# An antibody Fv against an archaeal DUF424 family protein

Our starting design was an antibody Fv set against the helices and loops of a DUF424 family protein from Archaea. Every structure and binding effect here came from computation, with no experiment behind it.

The target: MSSMRCEKTGETRMNFIVCAKQGPHANILVVTDADLIGKVIEEGKLQLDLTKKFYQGEEKTKDKVKVMLSTCSHLHLTGKGAVAIGVEMELVNSDKILYVNGVPHAQVIVEN

The starting Fv: VH: EVQLVESGGGLVQPGGSLRLSCAASGFTLNFNKIHWVRQAPGKGLEWVASILLEGGSTSYADSVKGRFTISADTSKNTAYLQMNSLRAEDTAVYYCARDNTSSTTLIRGMAYWGQGTLVTVSS VL: DIQMTQSPSSLSASVGDRVTITCRASQSIGNRLAWYQQKPGKAPKLLIYSASSLYSGVPSRFSGSRSGTDFTLTISSLQPEDFATYYCQQFDIIASKYTFGQGTKVEIK

Predicted starting complex, target first:
């Protein structure tokens, strides 16, 4: 059995792909679980097409994402990890999470 | 309809271990934070630990860090508090609680509480 | 870490009195504060969330307010069922720590 492995420190932090977008009236932050990028998730007529340029961005740790969430007025969160950050920071109502083939998604307008 | 029921309390000697359970009904644990809060006899409320199962987020009060482990099992819709190296000052009623997030308003408060389970640490 | 100082530790009052209980945070926490009522042998009940919002089913004689890092719970006209212990709780969502004040026991004079 030949196996070459990168050493891992056990249960490590999940990374996210983050894109900040400037709209005419609002900042939009798109946060997606890194392992979902490039996938198309479907269930019946519902689709999450994560191949689109809209989801392309830079890899960030959870801690960096938490800081970035505090400064945006519109959030797109896709995946268990991304949505969980939104819940943890009390930005996402868990009763309003949309699921497509078991993949959670939340869009949030942050009001002040 | 949201309910939380603690179990697993009892008498244990110093240095011993005990596992508490918090059985949830009326909601799923996945995206709902669960907290353990304790109250020593005649004393105030003390936050102990919290878990958000999705994303693997856990946190602990300094007084229990390294000795207590919070976890959850989605198949049983139950959260757990594993308590090791127990001390006399860990004697308390232990409550589990959940934040409430309504369909129209995020609520920063623990709206749902169990009845509590008593843990007594004594020789 | 954020420290919560609740005062007074106890007070005596009569039915009909206006009662004021305060909590002070050691640093800014915005509106991330809740108030609870607890009666002996019972779990706490949420009264006020987000510093000033009344939880569902809580009588309107209860109110919460904030001035900077100072938070106040007011009972405008104390009723017999309001004799209990009251706690504040802060929600540090960055550090994920959710500490309580030490409590205020409201007793019959």
């Amino acid at each position: 059995m030949s196996s070459m492995r990168c050493e891992k420190t056990g249960e490590t932090r999940m990374n996210f792909i983050v894109c900040a977008k400037q709209g005419p009236h609002a900042n939009i932050l798109v946060v997606t679980d890194a392992d979902l990028i490039g996938k198309v998730i479907e269930e019946g007529k519902l689709q999450l097409d994560l191949t689109k340029k809209f989801y392309q961005g830079e890899e960030k740790t959870k801690d960096k994402v938490k800081v970035m969430l505090s400064t945006c007025s519109h959030l797109h969160l896709t995946g268990k990890g991304a949505v969980a950050i939104g819940v943890e920071m009390e930005l996402v109502n868990s009763d309003k999470i949309l699921y497509v083939n078991g993949v959670p998604h939340a869009q949030v307008i942050v009001e002040n | 309809e949201v309910q939380l029921v603690e179990s697993g309390g009892g008498l244990v000697q110093p240095g011993g271990s005990l596992r508490l359970s918090c059985a949830a009904s009326g909601f799923t644990l996945n995206f709902n934070k669960i907290h353990w809060v304790r109250q020593a006899p005649g004393k105030g409320l003390e936050w102990v630990a919290s878990i958000l199962l999705e994303g693997g987020s856990t946190s602990y009060a300094d007084s229990v860090k390294g000795r207590f482990t919070i976890s959850a099992d989605t198949s049983k819709n139950t959260a757990y508090l594993q308590m090791n190296s127990l001390r006399a000052e860990d004697t308390a009623v232990y409550y589990c609680a959940r934040d409430n997030t309504s369909s129209t308003t995020l609520i920063r408060g623990m709206a749902y509480w169990g009845q509590g389970t008593l843990v007594t640490v004594s020789s | 870490d954020i420290q919560m100082t609740q005062s007074p530790s106890s007070l005596s009052a009569s039915v009909g009195d206006r009662v004021t209980i305060t909590c002070r945070a050691s640093q800014s926490i915005g509106n991330r504060l809740a108030w609870y009522q607890q009666k002996p042998g019972k779990a706490p009940k949420l009264l006020i969330y987000s510093a000033s919002s009344l939880y569902s089913g809580v009588p309107s004689r209860f109110s919460g307010s904030r001035s900077g890092t100072d938070f106040t719970l007011t009972i405008s006209s104390l009723q017999p069922e309001d004799f209990a212990t009251y706690y504040c709780q802060q929600f540090d969502i960055i550090a994920s720590k959710y500490t309580f004040g030490q409590g205020t026991k409201v007793e019959i004079k």

HC and LC mark the antibody's heavy and light chains, and residues without either label belong to the target. Numbering is sequential along each chain and follows no antibody scheme.

HC Phe31 lay on a hydrophobic patch formed by Val83, Ala84, Val87, Ile97, Tyr99 and Pro104, with HC Leu52 alongside. HC Lys33 and HC Arg108 made salt bridges to Glu90, CDR-H3 followed the loop around Asn93, and CDR-L3 met Lys66, Glu88 and Met89. Each design was built on the best so far, which we will call the parent.

## Around target Glu88 and Glu90

With LC S96D in place, predicted binding fell sharply. The serine had hydrogen-bonded to Glu88, whereas the aspartate could not be placed with confidence. Repulsion between neighboring carboxylates was a plausible cause, though an uncertain model could not establish it. The starting design remained the parent.

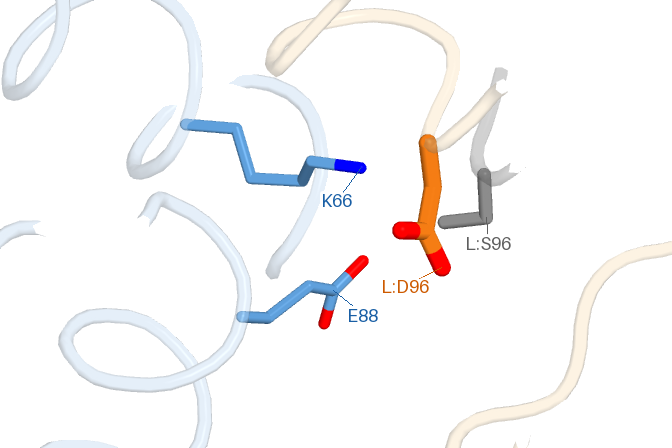
LC S96D with target Lys66 and Glu88, showing the old side chain in gray, the new one in orange and target residues in blue. Throughout, dashed lines are the polar contacts of just the one model drawn; some don't hold up in repeat predictions, and the text doesn't count them.

Carrying HC D99N, the next design was predicted to bind more readily. This CDR-H3 aspartate had held a negative charge close to Glu90, and asparagine offered it a hydrogen bond instead. The similarly sized amide probably turned a repulsion into an attraction. HC Phe31 also reached Lys80, and HC Leu106 reached Glu90. This became the parent.

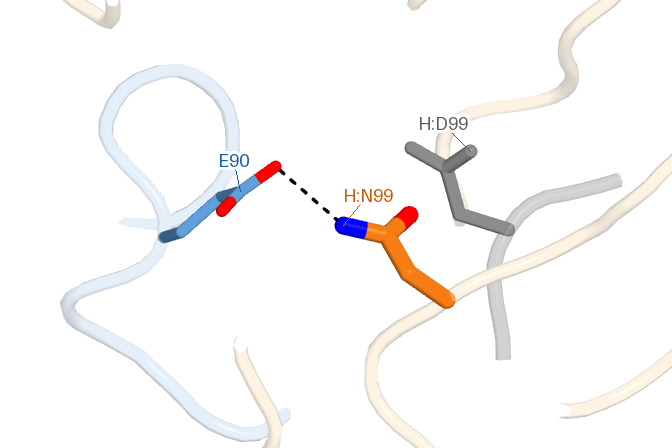
HC D99N with target Glu90.

For LC S96G, computed affinity improved over the parent. Glycine gave up the hydrogen bond to Glu88 and made no lasting contact itself. Around it, however, LC Phe91 met Met89, LC Ile94 met Val67, and LC Tyr98 hydrogen-bonded to Glu90. The heavy chain lost its newly gained packing and the bond from HC Asn32 to Ser94. Perhaps a small, uncharged residue let CDR-L3 settle where aspartate could not. The replacement was carried forward.

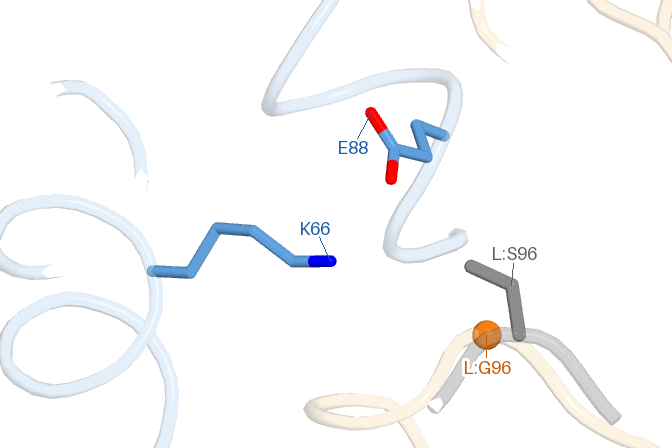
LC S96G with target Lys66 and Glu88.

## CDR-H2 and the rim

Upon HC E54Q, the complex was predicted to form less readily. The CDR-H2 glutamate had rested against Lys80, while glutamine only grazed Lys80 and Ala84, and HC Ser57 lost its packing against Glu88. This acid faced a positive residue, so neutralizing it probably removed an attraction. The glutamate stayed.

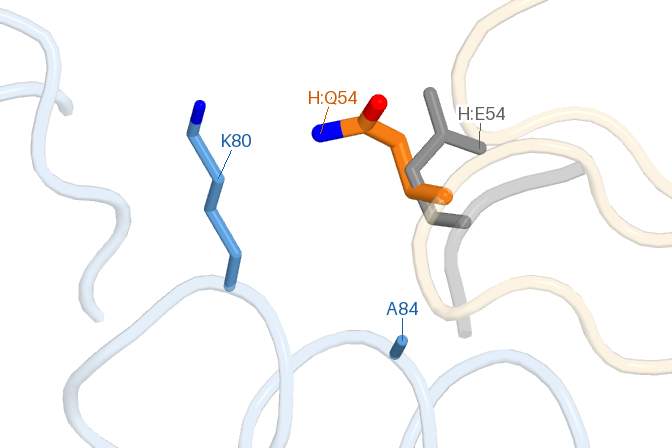
HC E54Q with target Lys80 and Ala84.

Together, HC G55S in CDR-H2 and HC T104F in CDR-H3 disfavored modelled binding. Serine brushed Ala84 and Glu88, where glycine had brushed Lys62 and Ala84. Phenylalanine leaned on Lys96, where threonine had only skimmed Asn93 and Lys96. These contacts did not explain the decline, and we could not assign it to either replacement. Neither was kept.

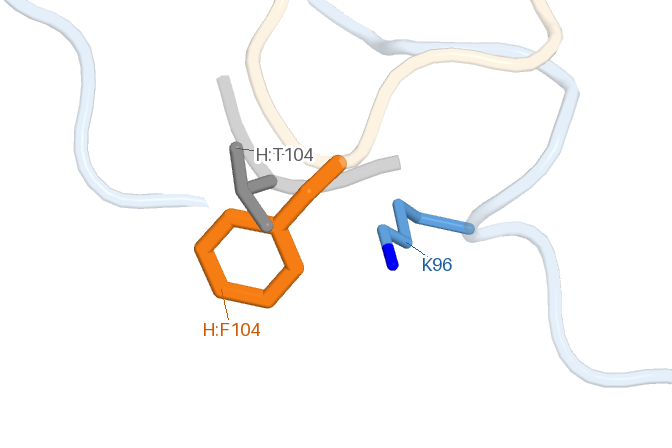
HC T104F with target Lys96.

Given LC N31Y, predicted binding stayed about level. The CDR-L1 asparagine had scarcely reached Glu111 and Asn112, and tyrosine packed against Asn112. That residue ended the target chain, where mobility may have made extra contact worth little. The parent was unchanged.

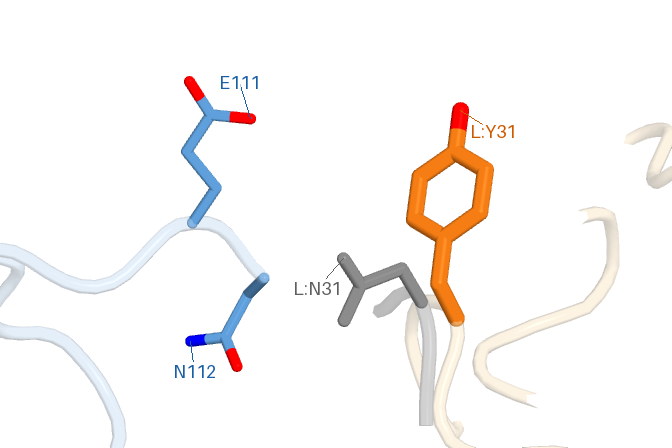
LC N31Y with target Glu111 and Asn112.

## CDR-H1 and CDR-L3

With HC K33I in place, computed binding fell steeply. Lysine had packed against Glu88, hydrogen-bonded to its backbone and formed a salt bridge with Glu90. Isoleucine offered only packing, against Val87 and Glu88, and LC Phe91 lost contact with Met89 and Glu90. Gains elsewhere, including a salt bridge from HC Arg108 to Glu90, did not compensate. The lysine's charged tip seemed important, and the parent kept it.

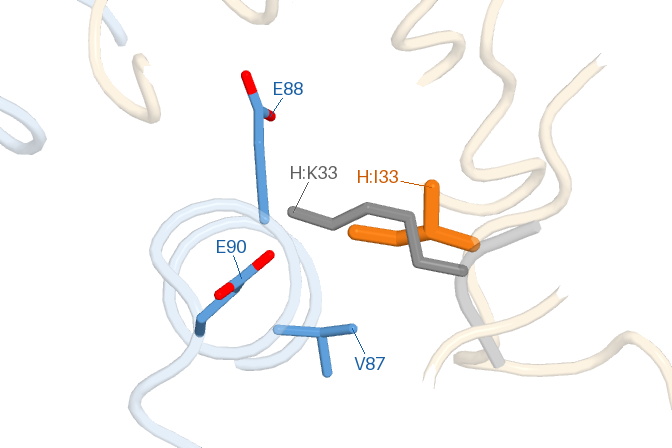
HC K33I with target Val87, Glu88 and Glu90.

Bearing both HC I107V and LC I93P, the Fv was expected to bind more readily. Neither residue at HC position 107 held a steady contact. LC Pro93 preserved the packing against Met89 and added a backbone hydrogen bond to Lys66, while LC Ile94 gained packing against Lys66 and HC Phe31 regained Lys80. Proline may have steadied a suitable loop shape, but neither replacement was tested alone. Both entered the parent.

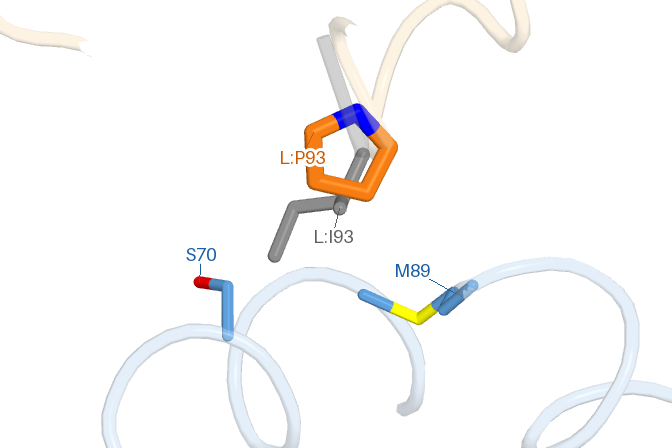
LC I93P with target Ser70 and Met89.

For LC I94L, predicted affinity remained close to the parent's. Like isoleucine, leucine lay against Lys66 and Val67 and made a backbone hydrogen bond to Lys66, although the neighboring bond from LC Pro93 disappeared. Either hydrophobic isomer appeared to fit, and isoleucine stayed.

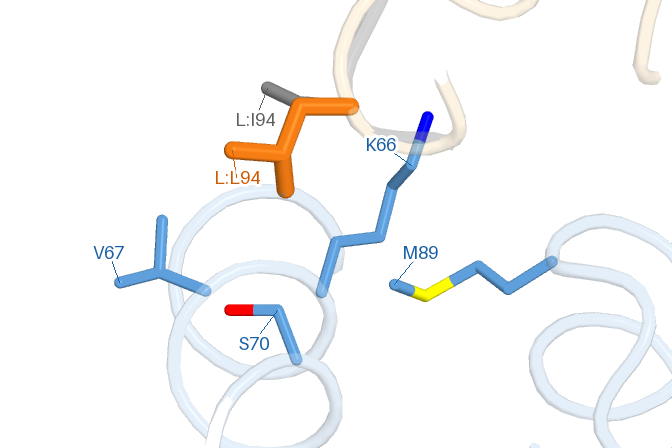
LC I94L with target Lys66, Val67, Ser70 and Met89.

Upon HC K33R, the modelled complex formed less readily. Arginine preserved the contacts with Glu88 but lost the salt bridge to Glu90. Elsewhere, HC Glu54 traded packing for a salt bridge with Lys80, HC Ser57 bonded to Lys62, and LC Pro93 lost its bond to Lys66. Taken with the isoleucine result, this suggested that the site needed lysine's geometry as well as its charge. The parent stood.

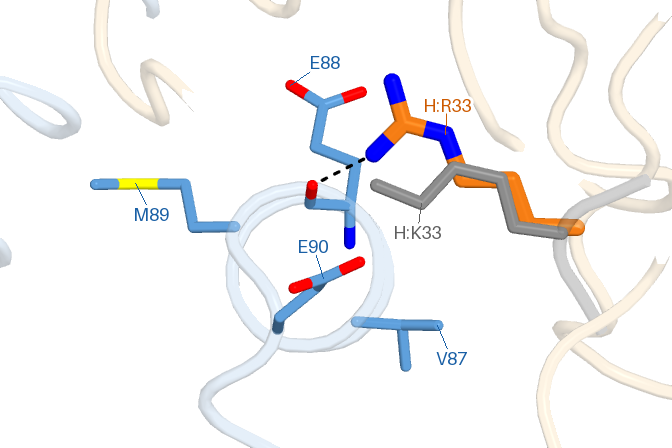
HC K33R with target Val87, Glu88, Met89 and Glu90.

## Along the target loop around Asn93

Within CDR-H3, HC S102D and HC L106P together had a roughly neutral influence on predicted binding. Aspartate lost the serine's backbone hydrogen bond to Asn93. Proline gave up the leucine's packing against Leu91 and Asn93, merely grazing Glu90 and Val110, and HC Arg108 lost its bond to the Glu90 backbone. The loop seemed to compensate, with new backbone hydrogen bonds from HC Thr101 to Asn93 and from HC Val107 to Glu90. The pair was not retained.

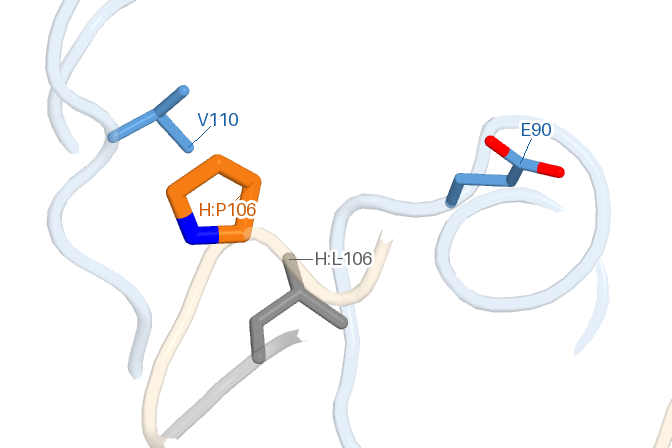
HC L106P with target Glu90 and Val110, the old binder superimposed on the new pose.

Given HC T104D, computed binding stayed essentially level. Aspartate, like threonine, made only glancing contact with Asn93 and Lys96. Placing an acid near that lysine produced no salt bridge, and threonine stayed.

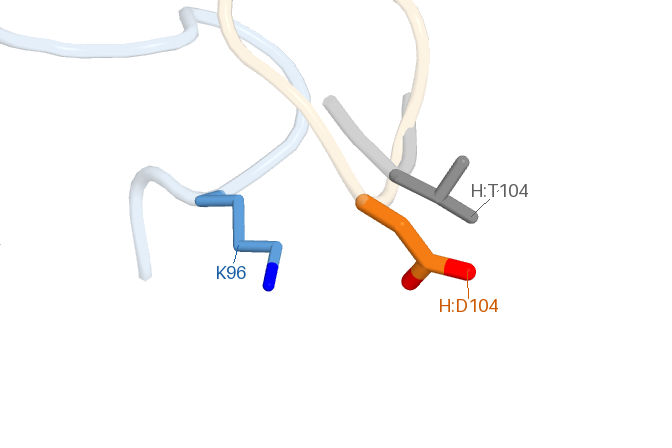
HC T104D with target Lys96.

With HC N32K in place, predicted binding hardly moved. The CDR-H1 asparagine had lightly touched Ser94, and lysine formed a salt bridge with Asp95. The cost of drawing both charges away from water may have cancelled their attraction. The replacement was set aside.

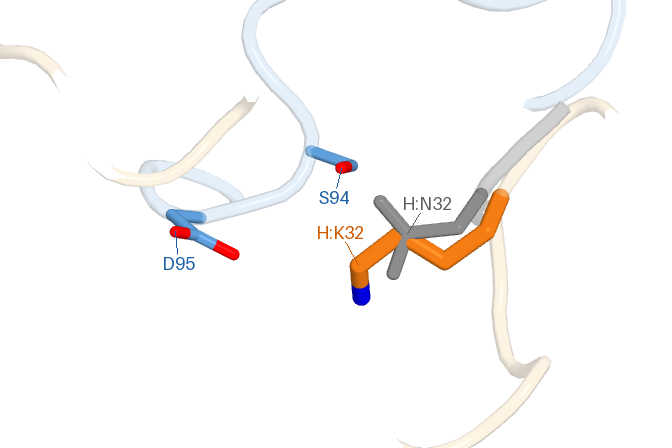
HC N32K with target Ser94 and Asp95.

Carrying HC L106A, the Fv was expected to bind much as before. Alanine lost the packing against Leu91 and Asn93, and the backbone hydrogen bonds from HC Ser102 and LC Pro93 also went. However, HC Val107 now lay against Leu91, Val92 and Asn93, apparently standing in for its neighbor. The parent kept leucine.

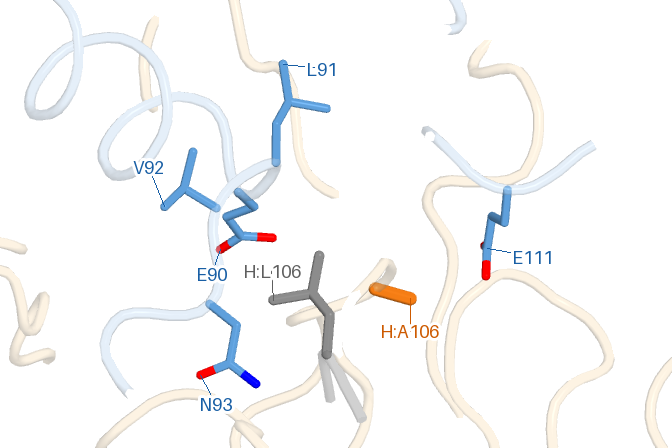
HC L106A with target Glu90, Leu91, Val92, Asn93 and Glu111.

## The whole interface

The best design combined HC D99N, HC I107V, LC I93P and LC S96G. Its predicted binding was far better than the starting design's, and its interface was modelled with confidence.

The final Fv: VH: EVQLVESGGGLVQPGGSLRLSCAASGFTLNFNKIHWVRQAPGKGLEWVASILLEGGSTSYADSVKGRFTISADTSKNTAYLQMNSLRAEDTAVYYCARNNTSSTTLVRGMAYWGQGTLVTVSS VL: DIQMTQSPSSLSASVGDRVTITCRASQSIGNRLAWYQQKPGKAPKLLIYSASSLYSGVPSRFSGSRSGTDFTLTISSLQPEDFATYYCQQFDPIAGKYTFGQGTKVEIK

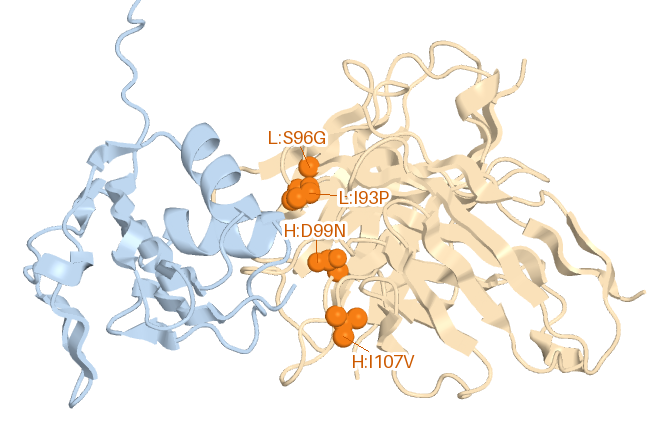
The final complex, with the target in pale blue, the binder in pale orange and side chains that differ from the start as orange spheres.

So what did this target want? Around Glu88 and Glu90, the predictions favored lysine at HC 33, a neutral hydrogen-bonding amide at HC 99 and glycine at LC 96. Facing Lys80, they favored an acid at HC 54. They accepted isoleucine or leucine at LC 94, and preferred proline at LC 93 when paired with valine at HC 107. Aromatic HC Phe31 and aliphatic HC Leu52 covered the hydrophobic patch, although neither was varied.

The predictions argued against placing acids beside Glu88 or Glu90, replacing HC Lys33 even with arginine, or neutralizing HC Glu54. They tolerated several changes along the Asn93 loop, but gave no clear reward for adding contacts at the rim.